Binder design against a CheY-like receiver domain

The target is a CheY chemotaxis protein or CheY-like receiver (REC) domain from Erythrobacteraceae.

Target sequence: MTGRFKILIVEDEAFICMDLVDLFEDAGFETLEAFHAEEAFKIMADSRDGIDLLLTDINLGQGPDGWDVARKSRELLGELPIIFVSEDSQCDWEKQYISKSVMFAKPVQGKDLLEAVNAAIK

Starting minibinder: SLREAVKALVAALMEMLASGEELDAEDAEALIEAIRRFGEANRGKPRYRYWSDPESEKKIRSAIRRLFSGEASPERQYRFYLALYRQLQ

This is the structural model for those sequences.
């Protein structure tokens, strides 16, 4: 295998981001992490042939949000699976159509995210 | 304030890292304790929910200790500390 399945993780809460990195690396995935949207944009531009899935919070604090990250990923990376995580169970999902994506409401269990990633790579 | 004290500690770690200084286990334990105290003092605030959650305490300690153990590149450490600093703003 030329490389492991690689996940871009975008999460502005530093400890949660690193917990996700540990979760997916322990499961055998490669990870790239971004703590805000502009960082994610740079990573996507620099690593475009190596990212297989985007996992992003919708709310990323100040600046662009997870919708912006997802749209940029379609521009730079094309059709890759996207997993959104939202602090609000009521989200503008139907108003913000993004193909090949699913959404989870916080709190979300690590095992559920892992199952979703495994399902998406099929 | 406790917020300003934790911000100052994080900023000091970032400056030490930028100047090429080595961060050690004592620095890691100082940060762990600072995060614990801040989380306790801010219990109930949604922005810091993870910091005060008893189920997260072990994970936070582990994450910080791994950062200080040399497993993370200086760039990764800096980005983590910057993210932490931004969260304390």
């Amino acid at each position: 295998m030329t490389g492991r399945f690689k996940i871009l993780i975008v999460e502005d809460e530093a400890f949660i981001c690193m917990d996700l990195v540990d979760l997916f690396e322990d499961a055998g995935f490669e990870t790239l992490e971004a703590f805000h949207a502009e960082e994610a944009f740079k990573i996507m531009a620099d690593s475009r042939d190596g990212i297989d899935l985007l996992l992003t919070d919708i709310n990323l604090g100040q600046g662009p949000d997870g919708w912006d990250v997802a749209r940029k990923s379609r521009e730079l990376l094309g059709e890759l699976p996207i997993i959104f995580v939202s602090e609000d169970s009521q989200c503008d999902w139907e108003k913000q159509y993004i193909s090949k994506s699913v959404m989870f409401a916080k709190p979300v269990q690590g095992k559920d995210l892992l199952e979703a990633v495994n399902a998406a790579i099929k | 304030s406790l917020r300003e004290a934790v911000k100052a500690l994080v900023a000091a770690l970032m400056e030490m890292l930028a100047s090429g200084e080595e961060l050690d286990a004592e620095d890691a334990e100082a940060l762990i304790e600072a995060i614990r105290r801040f989380g306790e003092a801010n219990r109930g605030k949604p922005r810091y929910r993870y910091w005060s959650d008893p189920e997260s305490e072990k994970k936070i300690r582990s994450a910080i200790r791994r950062l200080f153990s040399g497993e993370a590149s200086p760039e990764r450490q800096y980005r983590f500390y910057l993210a932490l600093y931004r969260q304390l703003q």

All structures and binding effects described here were computed, and none has been checked by experiment.

1. K59R and R76I together were predicted to impair binding severely. The binder's Lys59 and Arg76 had formed salt bridges with the target's Asp19 and Glu33, respectively. The variant could not be placed reliably, so its contacts were unknown. Arginine preserved the charge at 59, making the charge lost at 76 the likelier cause. The starting design remained the template.

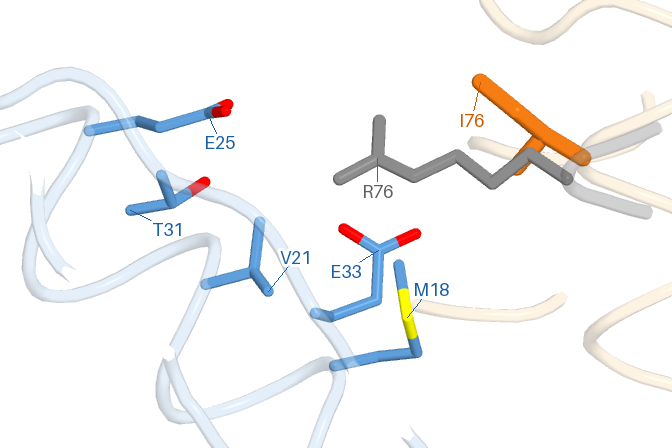
R76I, with the variant overlaid on the earlier pose near target Met18, Glu25 and Glu33 (old side chain gray, new orange, target residues blue). Each close-up shows one of several predicted models, with close polar atoms joined by dashes; the description keeps to bonds found in a majority of the models.

2. I35T with F80L left predicted binding essentially unchanged, and neither was kept. Thr35 touched the target's Phe15, as isoleucine had. Leu80 retained target Met18 and Phe35 but gave up phenylalanine's contacts with Ala14 and Phe15, suggesting that an aromatic ring was dispensable there.

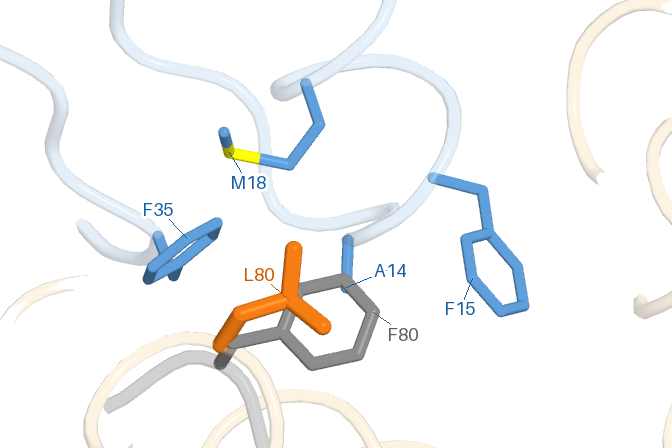
F80L beside target Ala14, Phe15, Met18 and Phe35.

3. I35M plus Y50I gave a much poorer predicted binder and was dropped. Met35 only grazed the target's Phe15. Tyr50 had rested against target Phe15 and Ile16, whereas Ile50 met Glu13 and Ile16. Both replacements thus uncovered part of the same hydrophobic ring, a plausible source of the loss.

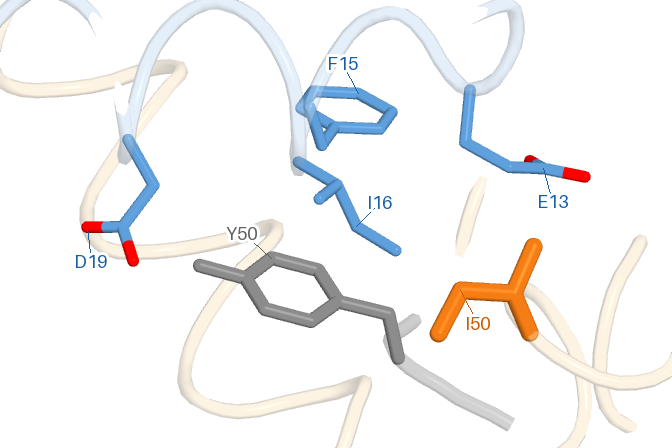
Y50I with target Glu13, Phe15, Ile16 and Asp19.

4. With Y50W and I60Y, the modelled interface deteriorated sharply, so the template stood. Trp50 held on to the target's Ile16 but lost Phe15, while Tyr60 still touched Phe15. The bulkier rings may have fitted poorly in the space around that residue.

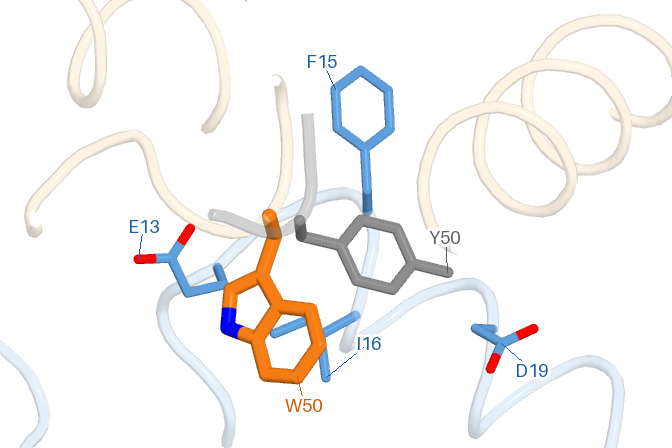
Y50W near target Phe15, Ile16 and Asp19.

5. I60V and R86N were predicted to diminish binding and were discarded. Val60 still reached the target's Phe15, though with less hydrophobic surface to offer than isoleucine. Arg86 had lain against target His36, a contact the shorter asparagine did not maintain. Either shortening could have been responsible.

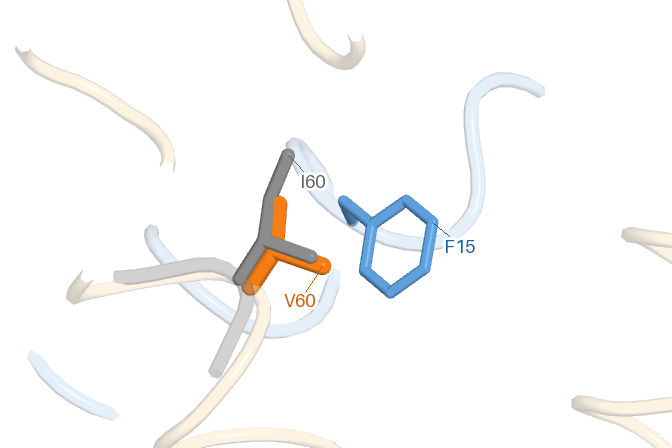
I60V next to target Phe15.

6. R76Q with F80Y was predicted to impair binding greatly and was not retained. Neutral Gln76 lost the salt bridge to the target's Glu33 and merely brushed Asp22. Tyr80 kept target Phe15 and Met18 but not Ala14 or Phe35, perhaps because its hydroxyl suited this nonpolar patch badly. The binder's Arg86 also came away from His36.

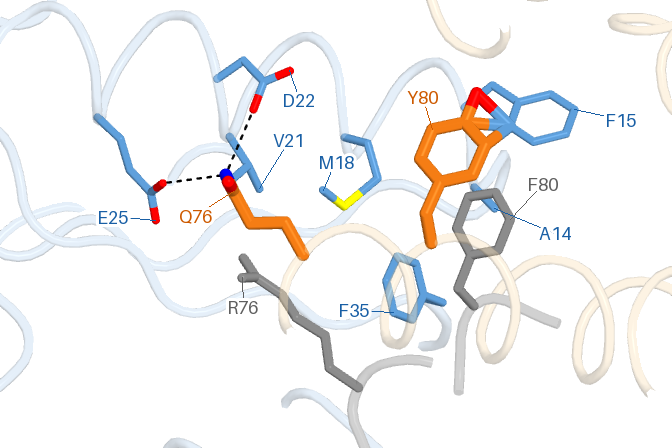
F80Y and R76Q amid target Phe15, Met18, Asp22 and Phe35.

7. R76N and R86Q made a far poorer predicted binder, leaving the template as it was. The arginines had engaged the target's Glu33 and His36, and without them no dependable binding position emerged. Every replacement of Arg76 had now accompanied a large loss, hinting that its charge mattered, although none was tested alone.

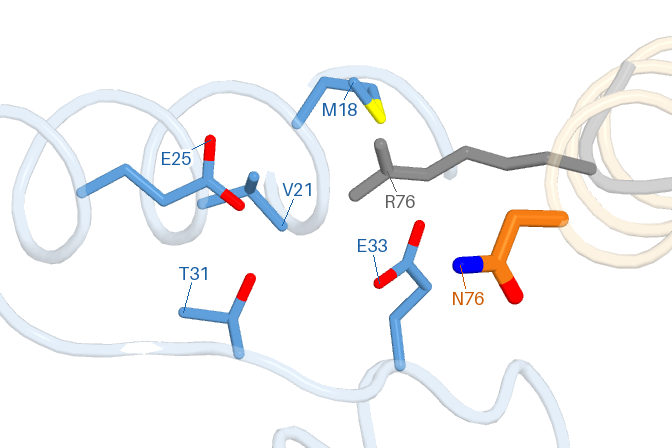
R76N in the vicinity of target Met18, Glu25 and Glu33.

8. The modelled interface deteriorated with R66P and R79H, and both were set aside. Pro66 gave up a salt bridge to the target's Asp22, and proline may also have strained the binder's third helix. Arg79 had bridged to target Glu33 and Glu39 and hydrogen-bonded to the Glu33 backbone. His79 still touched both, along with Phe35, but its hydrogen bond to Glu39 probably could not make up for the lost charge pairing.

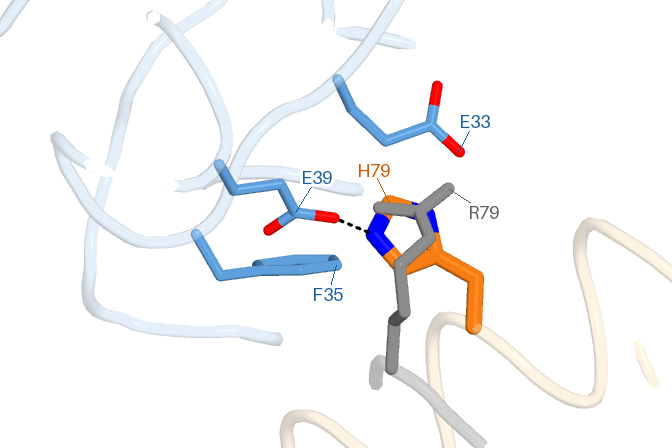
R79H facing target Glu33, Phe35 and Glu39.

9. I60S plus L84M was predicted to diminish binding substantially and was rejected. Both positions still contacted the target's Phe15, so the contacts alone did not explain the drop. A small, polar serine may simply have been a poor substitute for isoleucine beside an aromatic ring.

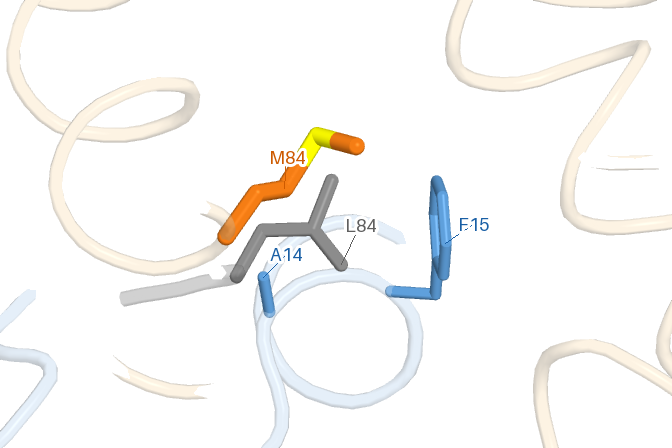
L84M alongside target Ala14 and Phe15.

10. R36M and W51M were predicted to improve binding, and this variant became the template. Met51 touched the target's Phe15 as tryptophan had, while binder position 36 had no lasting target contact before or after. The binder's Gln87 gained a hydrogen bond to the backbone of target Ala14, but that had also appeared in poorer variants. The reason for the gain remained unclear.

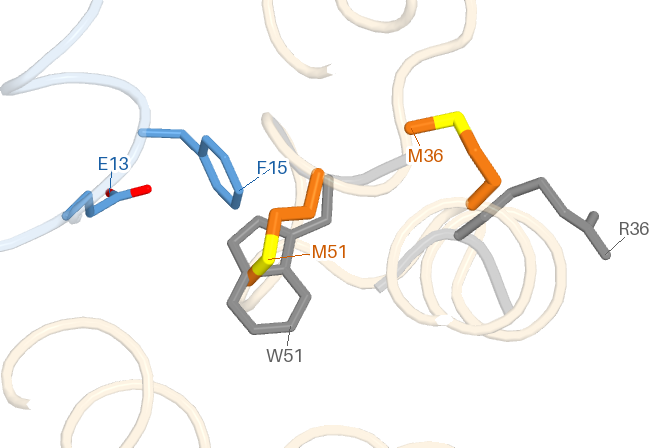
W51M and R36M, with target Glu13 and Phe15.

11. A63L with F68A was predicted to boost binding, and both were carried forward. Ala63 had scarcely reached the target's Phe15, whereas leucine settled against Phe15 and Met18, plausibly filling a hydrophobic gap. Binder position 68 stayed off the interface, though an indirect effect was possible. The gain came despite the loss of a salt bridge that the template's Arg76 had made with target Glu25.

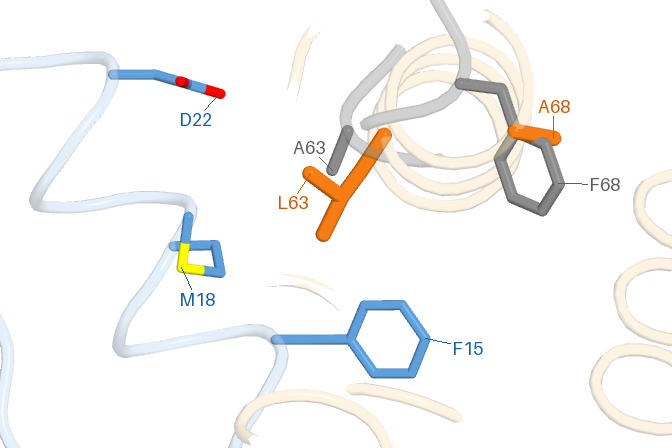
A63L and F68A, with target Phe15, Met18 and Asp22.

12. Y50H and R66A produced a much poorer predicted binder, so neither was adopted. His50 kept the target's Phe15 and Ile16 but lost Asp19, which tyrosine touched in this template. Ala66 could not form arginine's salt bridge to target Asp22. Losing hold of both acidic residues probably contributed.

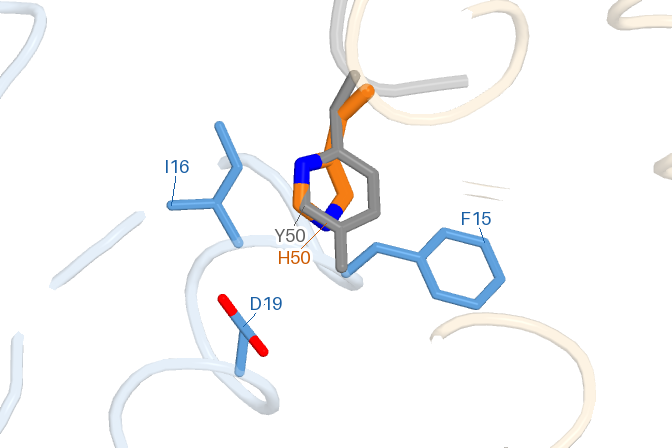
Y50H against target Phe15, Ile16 and Asp19.

13. With A72F and F80I, the modelled interface improved, giving a new template. Phe72 reached from a binder loop to the target's Met18, where alanine had made no regular contact. Ile80 kept target Met18 and Phe35 while releasing Ala14 and Phe15, much like leucine in trial 2. That resemblance pointed to the added ring at 72 as the likelier benefit, without isolating it.

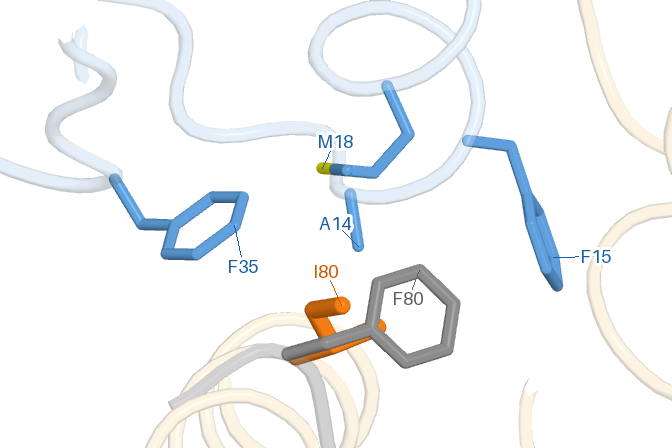
F80I among target Ala14, Phe15, Met18 and Phe35.

14. Y50F plus R79D was predicted to impair binding heavily and was abandoned. The resulting complex was too uncertain for its contacts to be read. Phenylalanine lacked the hydroxyl with which Tyr50 presumably made its hydrogen bond to the target's Asp19 in this template. Aspartate put a negative charge where Arg79 had paired with target Glu33 and Glu39, probably inviting repulsion.

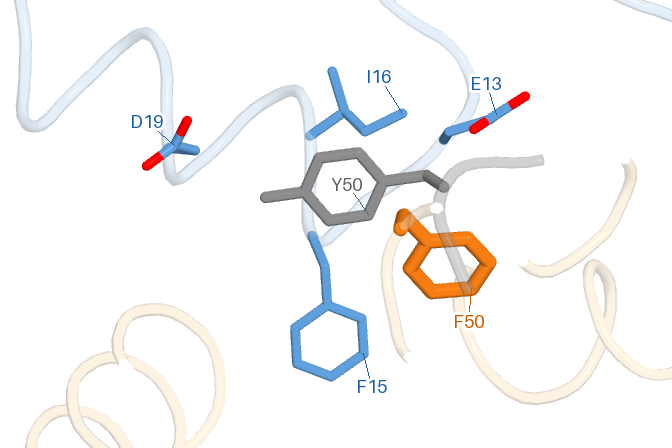
Y50F and target Glu13, Phe15, Ile16 and Asp19.

15. I64V and A83S were predicted to diminish binding, and the template was retained. The smaller Val64 still touched the target's Phe15. Ser83 preserved alanine's contacts with target Ala14 and Phe35 and added hydrogen bonds to the backbones of Asp12 and Ala14, while the binder's Arg86 lost His36. The new bonds may not have repaid the cost of burying a hydroxyl and thinning the hydrophobic contact.

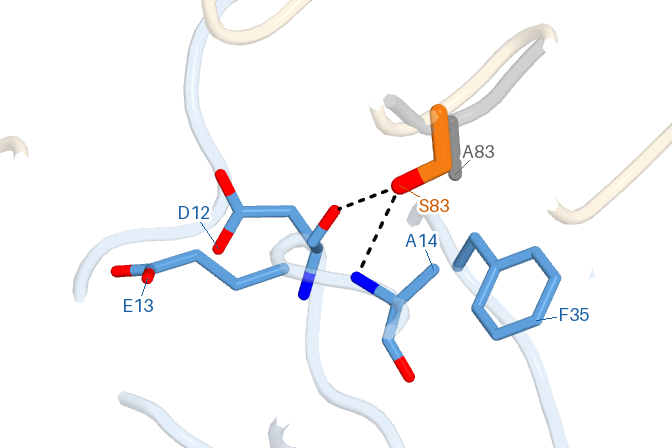
A83S close to target Asp12, Ala14 and Phe35.

16. R79N with R86L was a poorer predicted binder and was not kept. Asn79 retained only the target's Phe35, forfeiting the salt bridges to Glu33 and Glu39 and the backbone hydrogen bond. Leu86 did not hold target His36. As in earlier trials, shorter side chains seemed unable to stand in for these arginines.

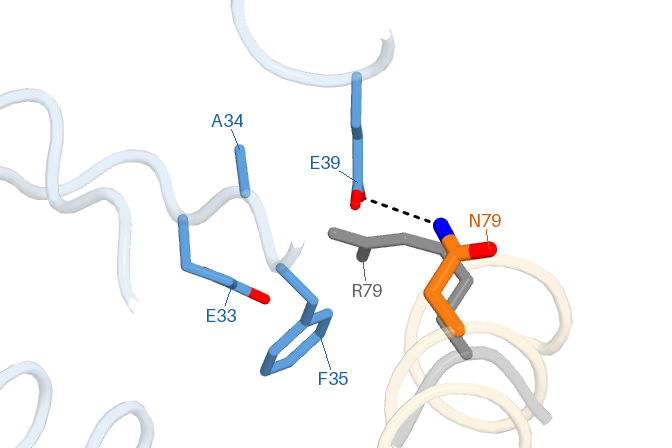
R79N opposite target Glu33, Phe35 and Glu39.

17. Under Y50M and F72K, the modelled interface deteriorated markedly, and the template stayed. Met50 touched the target's Phe15 and Ile16 but lost the hydrogen bond to Asp19. Lys72 traded hydrophobic contact with target Met18 for a salt bridge to Glu25. Elsewhere, the binder's Arg49 paired with Glu13 but approached the like-charged Lys106, and its Ala83 lost Ala14. The new salt bridges apparently did not compensate.

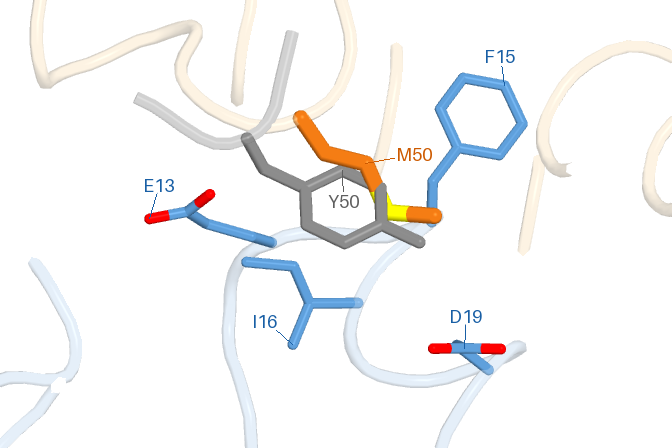
Y50M beside target Phe15, Ile16 and Asp19.

The best design came from trial 13 and carried R36M, W51M, A63L, F68A, A72F and F80I. It was a far better predicted binder than the starting design, with a confidently modelled interface.

Final sequence: SLREAVKALVAALMEMLASGEELDAEDAEALIEAIMRFGEANRGKPRYRYMSDPESEKKIRSLIRRLASGEFSPERQYRIYLALYRQLQ

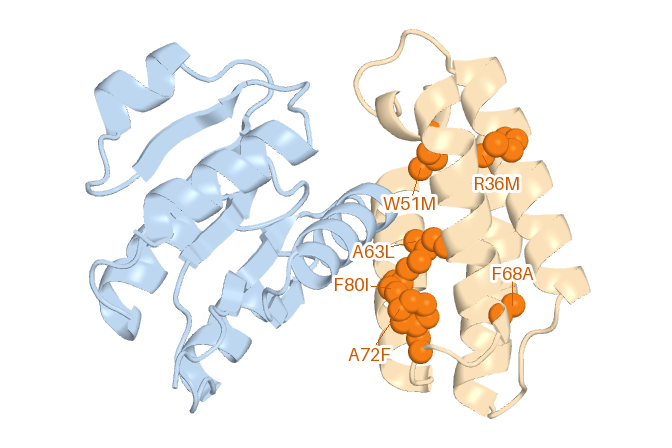
The final complex, with the target pale blue, the binder pale orange and side chains that differ from the start as orange spheres.

For this target, the predictions favored close hydrophobic cover of Phe15, Met18 and Phe35. On the binder, Ile35, Met51, Ile60, Leu63, Ile64 and Leu84 surrounded Phe15; Leu63, Phe72 and Ile80 covered Met18; and Ile80 and the small Ala83 met Phe35. Tyrosine was preferred at binder position 50, where it combined nonpolar contact with a hydrogen bond to target Asp19.

Around that core, they favored long, positive side chains: binder Lys59 for target Asp19, Arg66 for Asp22, Arg76 for Glu33, and Arg79 for Glu33 and Glu39. Binder Arg86 against His36 and Gln87 against Glu13 completed the rim.

The changes to avoid, by these predictions, were replacing the binder's Tyr50, removing its rim arginines, shrinking Ile60 or Ile64, and adding polar groups at 60, 72, 80 or 83. Because replacements always came in pairs, each single-position preference remains an inference.